The surface we are looking at is a largely hydrophobic stretch of helices, edged with loops and charged residues, on NADH dehydrogenase from Dictyostelia, or possibly one domain of it. A helical minibinder of 63 residues covered it. Every structure and binding outcome here was computed, and nothing was measured.

The target's sequence: MEPYSRAELIVSVDSIWSVCERTMYAFEKCKIDNGNDPQACLKYSVSVAGCTQKIMREITKTCKPELDKAVHCVEENNMRTLKCTKETEELFKCFKTNSFEKLVLLIIDLYKN

The starting binder: MSEELKKALEQAAEFAKNMADAFPDVEKELKDLSEDDFSDFDKKALRLILYFKELYESFKKNL

Backbone model:
């Protein structure tokens, strides 16, 4: 498994949150309901990691130019996004556009069959 | 099946470790937050990494 850099993870957070929010909420609720039992919430933990990894792969595959620009910007700005909002917004727009298009194509295939 | 679940767990643990390793002092960074130094976006990123640090510690106990 190839590791993602700190900068790559920082700039992708809106994309990750947009898709994986429900999984993360389920994990938090499980922790509340089950205390500190590490095995009780294991499947939710796996789901959070899996969802996040899938999003990072999708960004790297389909939005690499936008990712690289955002990464470069935060690397020049002490790993902070405050001066890089244009770059992070463009990355998120690219991700949303590609995710929406893929969902539309998937839905069409399901109904044409 | 049990073998596929074990493989998924190992992959998730490796990913969580890699994310946590990218942010060695995430708890300190969260305590040092200020609006002038951290955007709301930066705060979301740090909180996400804290989740993965906790996930990795949990995975270690089950592996």
């Amino acid at each position: 498994m190839e590791p993602y850099s700190r900068a790559e993870l920082i700039v992708s957070v809106d994309s990750i949150w947009s898709v994986c929010e429900r999984t993360m909420y389920a994990f938090e609720k499980c922790k509340i309901d089950n205390g500190n039992d590490p095995q009780a919430c294991l499947k939710y933990s796996v789901s959070v990691a899996g969802c996040t990894q899938k999003i990072m792969r999708e960004i790297t595959k389909t939005c690499k130019p936008e990712l690289d620009k955002a990464v470069h910007c935060v690397e020049e700005n002490n790993m902070r996004t405050l001066k890089c909002t244009k770059e992070t917004e463009e990355l998120f727009k690219c991700f949303k556009t590609n995710s929406f298009e893929k969902l539309v194509l998937l839905i069409i295939d399901l109904y044409k069959n | 099946m049990s073998e596929e679940l074990k493989k998924a767990l190992e992959q998730a643990a490796e990913f969580a470790k890699n994310m946590a390793d990218a942010f060695p002092d995430v708890e300190k960074e969260l305590k040092d937050l200020s609006e002038d130094d951290f955007s709301d976006f930066d705060k979301k990123a740090l909180r996400l990494i804290l989740y993965f640090k906790e996930l990795y510690e949990s995975f270690k106990k089950n592996l």

A script made each step's mutations on the incumbent, the best design so far. Mutated residues always belong to the binder, and the residues they touch to the target.

We began with L9W and A45L. In helix 1, L9 lay against the target's L42 and V46, while A45, in helix 3, met I10 and V13. The variant's predicted grip was about the same, so the incumbent stayed. Both larger residues kept the same partners, suggesting room for bulk but little reward for it.

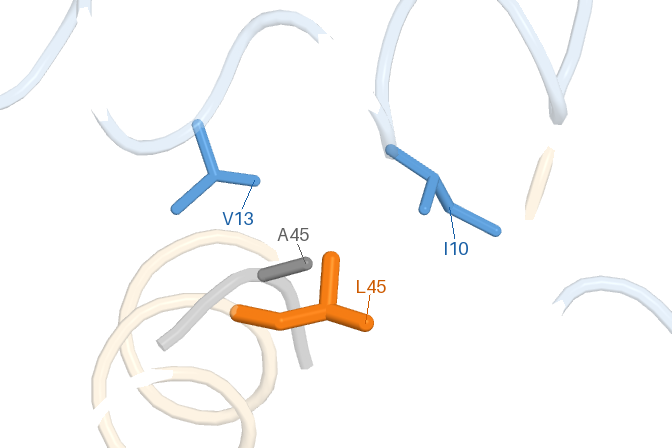
A45L beside the target's I10 and V13, with the old side chain gray, the new one orange and target residues blue. In every panel, a dashed line is a polar contact in that particular model; only those that persist from model to model count as bonds in the text.

Next came F23Y and F52Y. The loop residue F23 rested on the target's R6, L9 and I10, and F52, in helix 3, on V48, A49 and T52. Predicted affinity fell, and the variant could not be placed reliably. Burying a hydroxyl can be costly, but this pair could not tell us which site objected.

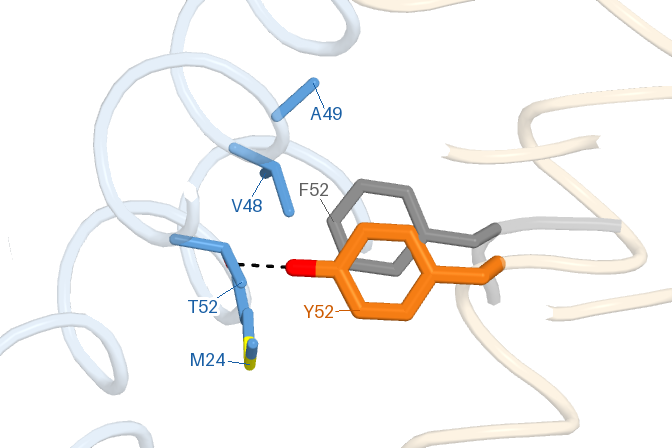
F52Y with the target's M24, V48, A49 and T52.

Step three combined L9W, P24T and F41L. L9 touched L42 and V46, the loop's P24 had no lasting partner, and F41, in helix 3, spanned I10, V11, V13, D14, T81 and T88. The modelled complex was weaker, its geometry uncertain. Since L9W had been tolerated earlier, suspicion fell on the other two.

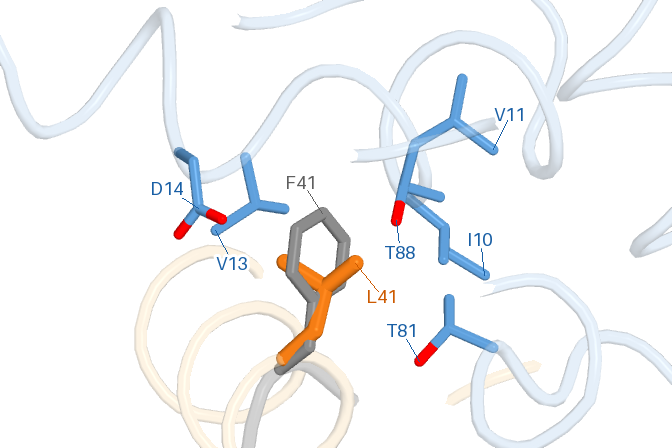
F41L among the target's I10, V11, V13, D14, T81 and T88.

Then came E14I, E29R and F38I. E14 touched the target's M1, E29 in helix 2 formed a salt bridge with R6, and the loop's F38 leaned on R80. The predicted grip was far looser, with no dependable placement. Turning a salt bridge into two facing positive charges was a plausible cause, though not an isolated one.

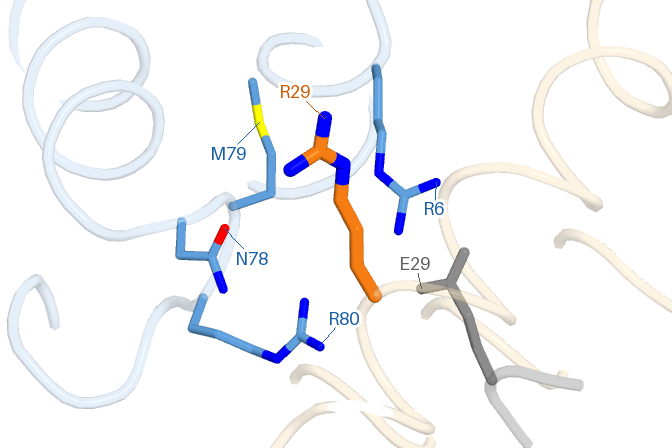
E29R near the target's R6, M79 and R80, with the variant laid onto the earlier design's pose.

Step five paired F23L, at the ring covering the target's R6, L9 and I10, with F41S, at the ring reaching from I10 and D14 to T88. Computed affinity dropped, and no trustworthy arrangement emerged. Leucine may have covered less of F23's patch, but the serine's share was unknown.

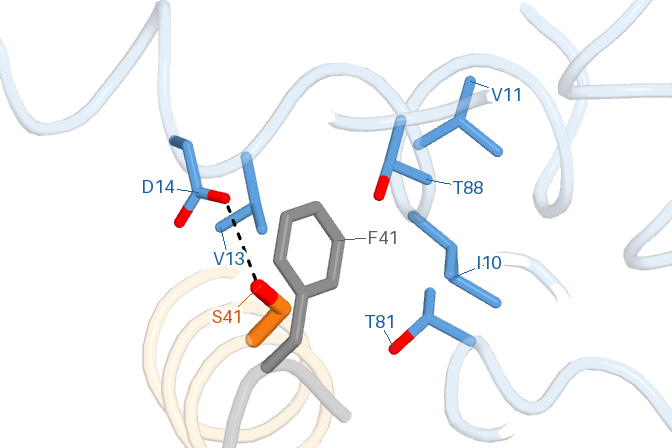
F41S with the target's I10, V11, V13, D14, T81 and T88.

F15I, P24R and D36P followed. F15, in helix 1, nestled among M1, Y4, A49, T52 and Q53; in the loops, P24 had no steady partner and D36 grazed L82. The predicted complex was much weaker, its orientation unresolved. Isoleucine may have underfilled the ring's site, or moving prolines may have disturbed the loops.

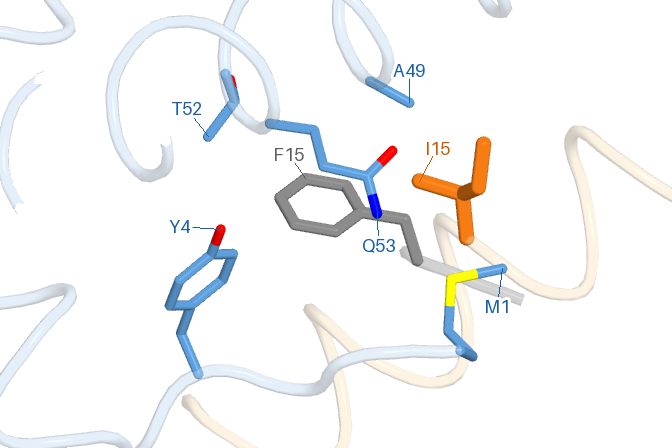
F15I among the target's M1, Y4, A49, T52 and Q53.

Step seven tried Q11L, where helix 1 brushed M1, and F52Y, at the ring on V48, A49 and T52. The modelled grip was essentially no tighter or looser, and the incumbent remained. L11 still only skimmed M1, while Y52 gave up V48 and A49 but hydrogen-bonded to the target's T52, perhaps an even trade. That made F23Y the likelier problem in step two.

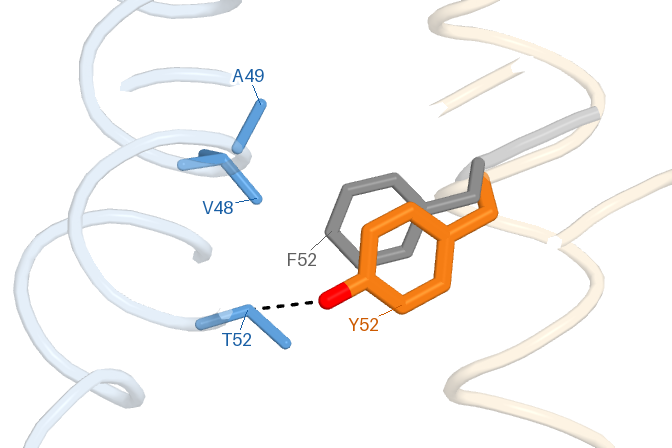
F52Y beside the target's V48, A49 and T52.

Then we had L9M, over L42 and V46, and I49M, where helix 3 just reached the target's L9. Predicted affinity was about unchanged, and neither was kept. M9 held the same partners and M49 settled against the target's L9, but the binder's Y51 lost its hydrogen bond to E28, possibly offsetting any gain.

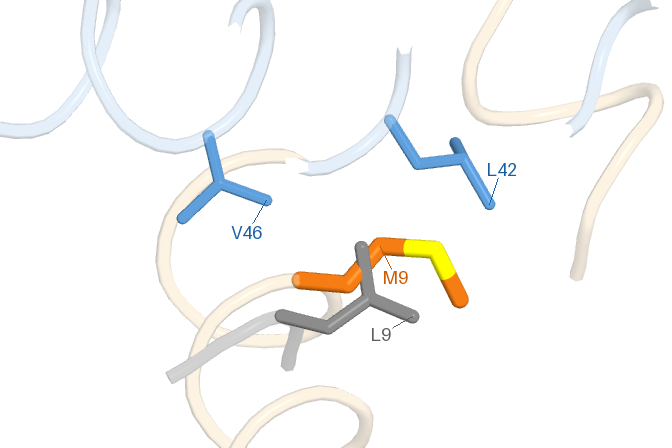
L9M against the target's L42 and V46.

Step nine made L48Y and L55T, both in helix 3. L48 sat against V13, I16 and M24, and L55 against F27, S45 and V48. The computed complex was weaker, and its pose doubtful. Each mutation brought a hydroxyl to a mostly greasy surface, and tyrosine may also have crowded its site.

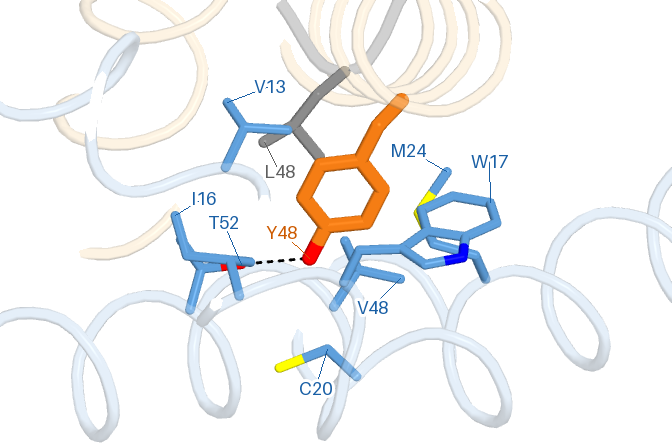
L48Y near the target's V13, I16, W17, M24 and V48.

F23W, L46Y and F52S came together. F23 covered the target's R6, L9 and I10, L46 in helix 3 grazed R6, and F52 covered V48, A49 and T52. The predicted grip loosened greatly, leaving no reliable pose. Serine probably left a hollow where a ring had been, and tryptophan may have fitted poorly.

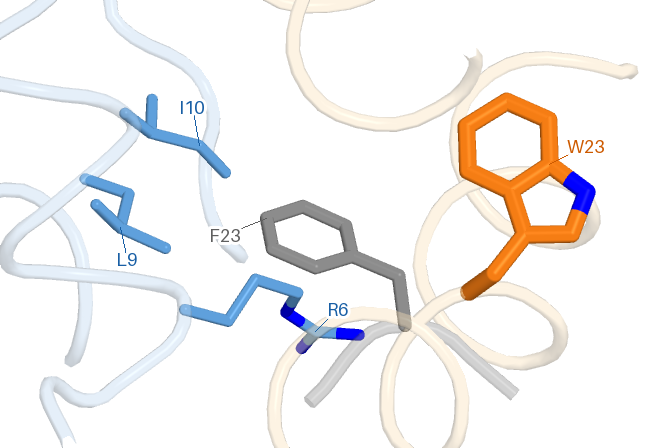
F23W with the target's R6, L9 and I10.

Step eleven brought N18S and K44H. N18, in helix 1, touched P3, while K44, in helix 3, lay along V13 and formed a salt bridge with D14. Expected affinity was sharply reduced, and the placement was uncertain. Histidine, shorter and mostly neutral, probably could not sustain that bridge, though N18S may have contributed.

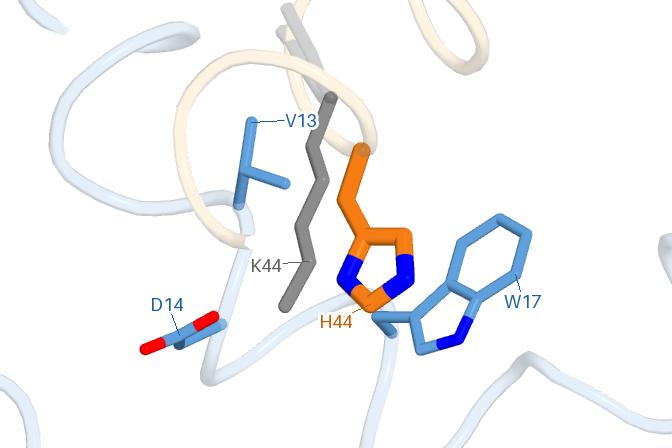
K44H near the target's V13, D14 and W17.

Next were D25E, F41S and S58T. The loop's D25 had no regular partner, F41 spread over I10, V11, V13, D14, T81 and T88, and S58, in helix 3, touched P38. The predicted complex was far tighter, and this became the incumbent, carrying all three forward. S41 exchanged the ring's packing for a hydrogen bond to D14, E25 remained free, and T58 scarcely met P38. Elsewhere, the binder's K44 reached W17 and its F59 reached A49. A small polar residue may suit the acidic D14, although no mutation earned sole credit. Step five's loss now pointed toward F23L.

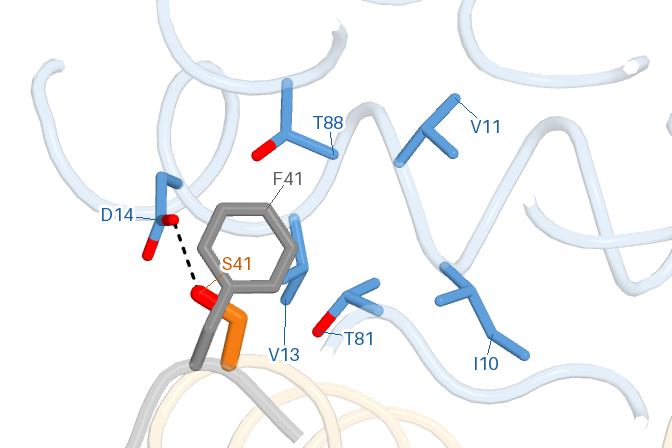
F41S with the target's I10, V13, D14 and T81.

Step thirteen tested Y51F and L55V in helix 3. In the new incumbent, Y51 touched M24, F27 and V48, and L55 touched F27 and V48. The modelled grip was looser. F51 met W17, M24 and E28, and V55 met F27 and S45. Both had left V48, and uncovering that hydrophobic residue may have been the cost.

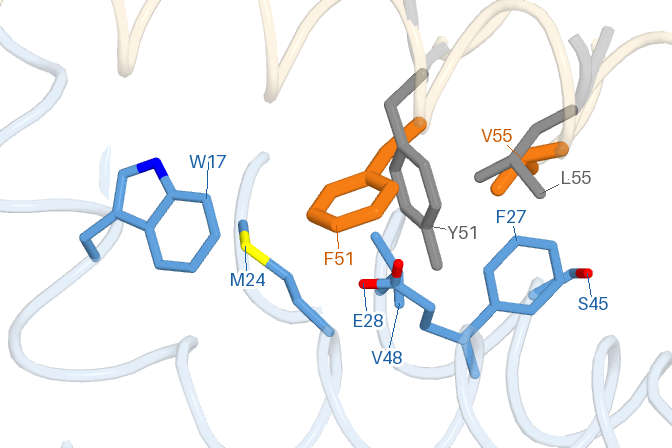
Y51F and L55V with the target's W17, M24, F27, E28, S45 and V48.

Then came L9F and E14D. L9 lay on L42 and V46, while E14 rested against M1 and hydrogen-bonded to its backbone. Predicted affinity fell steeply. F9 kept its partners, but the shorter D14 of the binder lost M1, and the binder's Y51 and L55 slipped off V48. A shift along the interface may have mattered more than either local change.

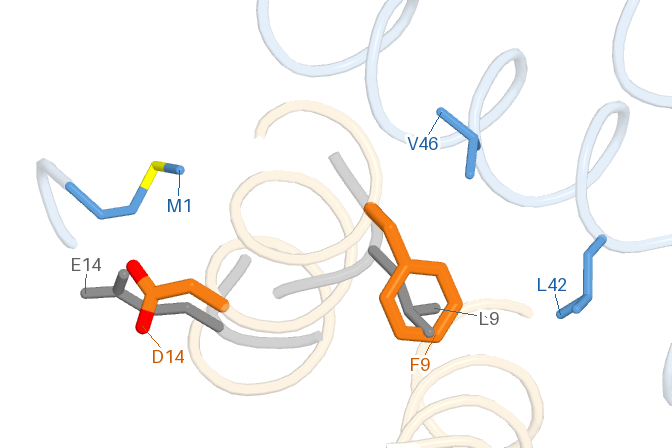
L9F and E14D near the target's M1, L42 and V46.

Step fifteen paired A12L, in helix 1 against V46, with L55V, at the leucine on F27 and V48. The computed complex was tighter, and both mutations entered the incumbent. L12 extended to A49 as well as V46, and V55 touched F27, S45 and V48. The binder's K44, R47 and Y51 made new contacts with W17, while helix 1 released M1 and L42. Leucine plausibly filled space that alanine had left open, though the gain belonged to the pair.

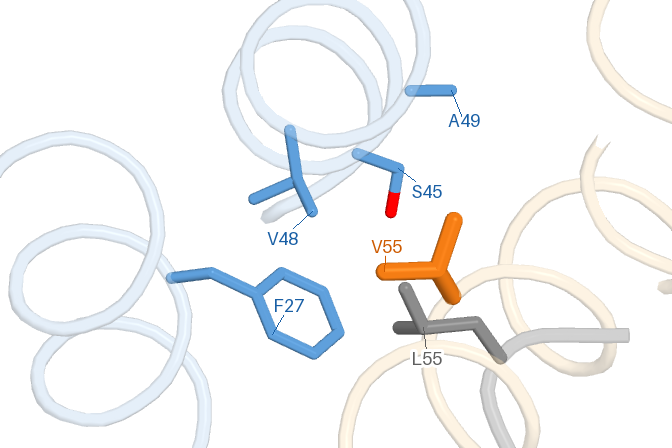
L55V among the target's F27, S45, V48 and A49.

Step sixteen made Q11K and Y51F. Q11 had no consistent partner, while Y51 now lay against W17, M24 and E28 and hydrogen-bonded to E28. The predicted grip was looser. K11 found no partner, and F51 kept the packing and added F27, but could not make the hydrogen bond. Both Y51F variants had lost ground, suggesting that the hydroxyl helped, although that bond was already absent going into step thirteen.

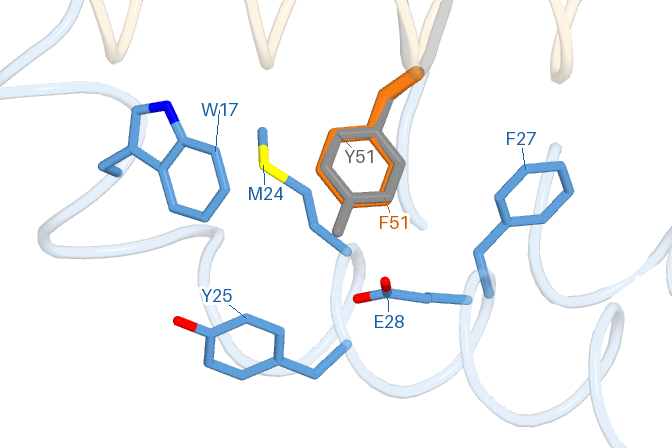
Y51F with the target's W17, M24, F27 and E28.

The best design was therefore step fifteen's, carrying A12L, D25E, F41S, L55V and S58T, with a confidently modelled interface and far stronger predicted binding than the start.

Its sequence: MSEELKKALEQLAEFAKNMADAFPEVEKELKDLSEDDFSDSDKKALRLILYFKEVYETFKKNL

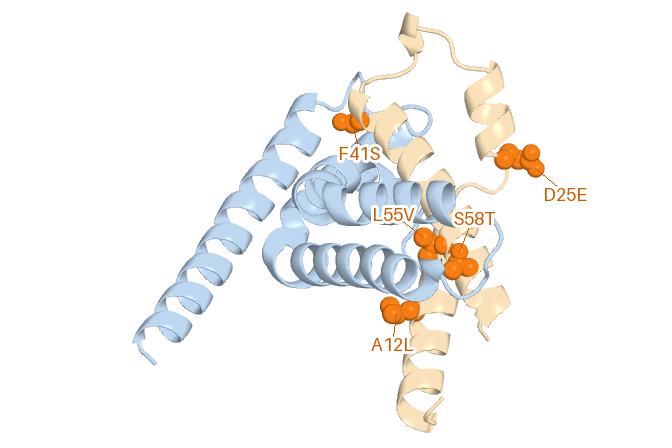
The final complex, with the target pale blue, the binder pale orange and side chains that differ from the start as orange spheres.

So what does this target want? Remembering that mutations always came in groups, the predictions favored a hydrophobic core. That meant binder L12 over the target's V46 and A49, rings at binder positions 15, 52 and 59 around A49, binder L48 against V13, I16 and M24, and a nonpolar residue such as valine at 55 against F27 and V48. At binder position 23 they favored phenylalanine, since every variant replacing it fared worse.

Around that core, they favored matched polar partners: binder E29 for the target's R6, S41 and K44 for D14, and Y51 for E28 beside W17. Binder D42, never varied, hydrogen-bonded to T81. The changes to avoid, by these predictions, were reversing or removing the salt-bridging charges, shrinking the core rings, putting hydroxyls at binder positions 48 and 55, and replacing its E14, while extra bulk at 9 and 45 brought no evident reward.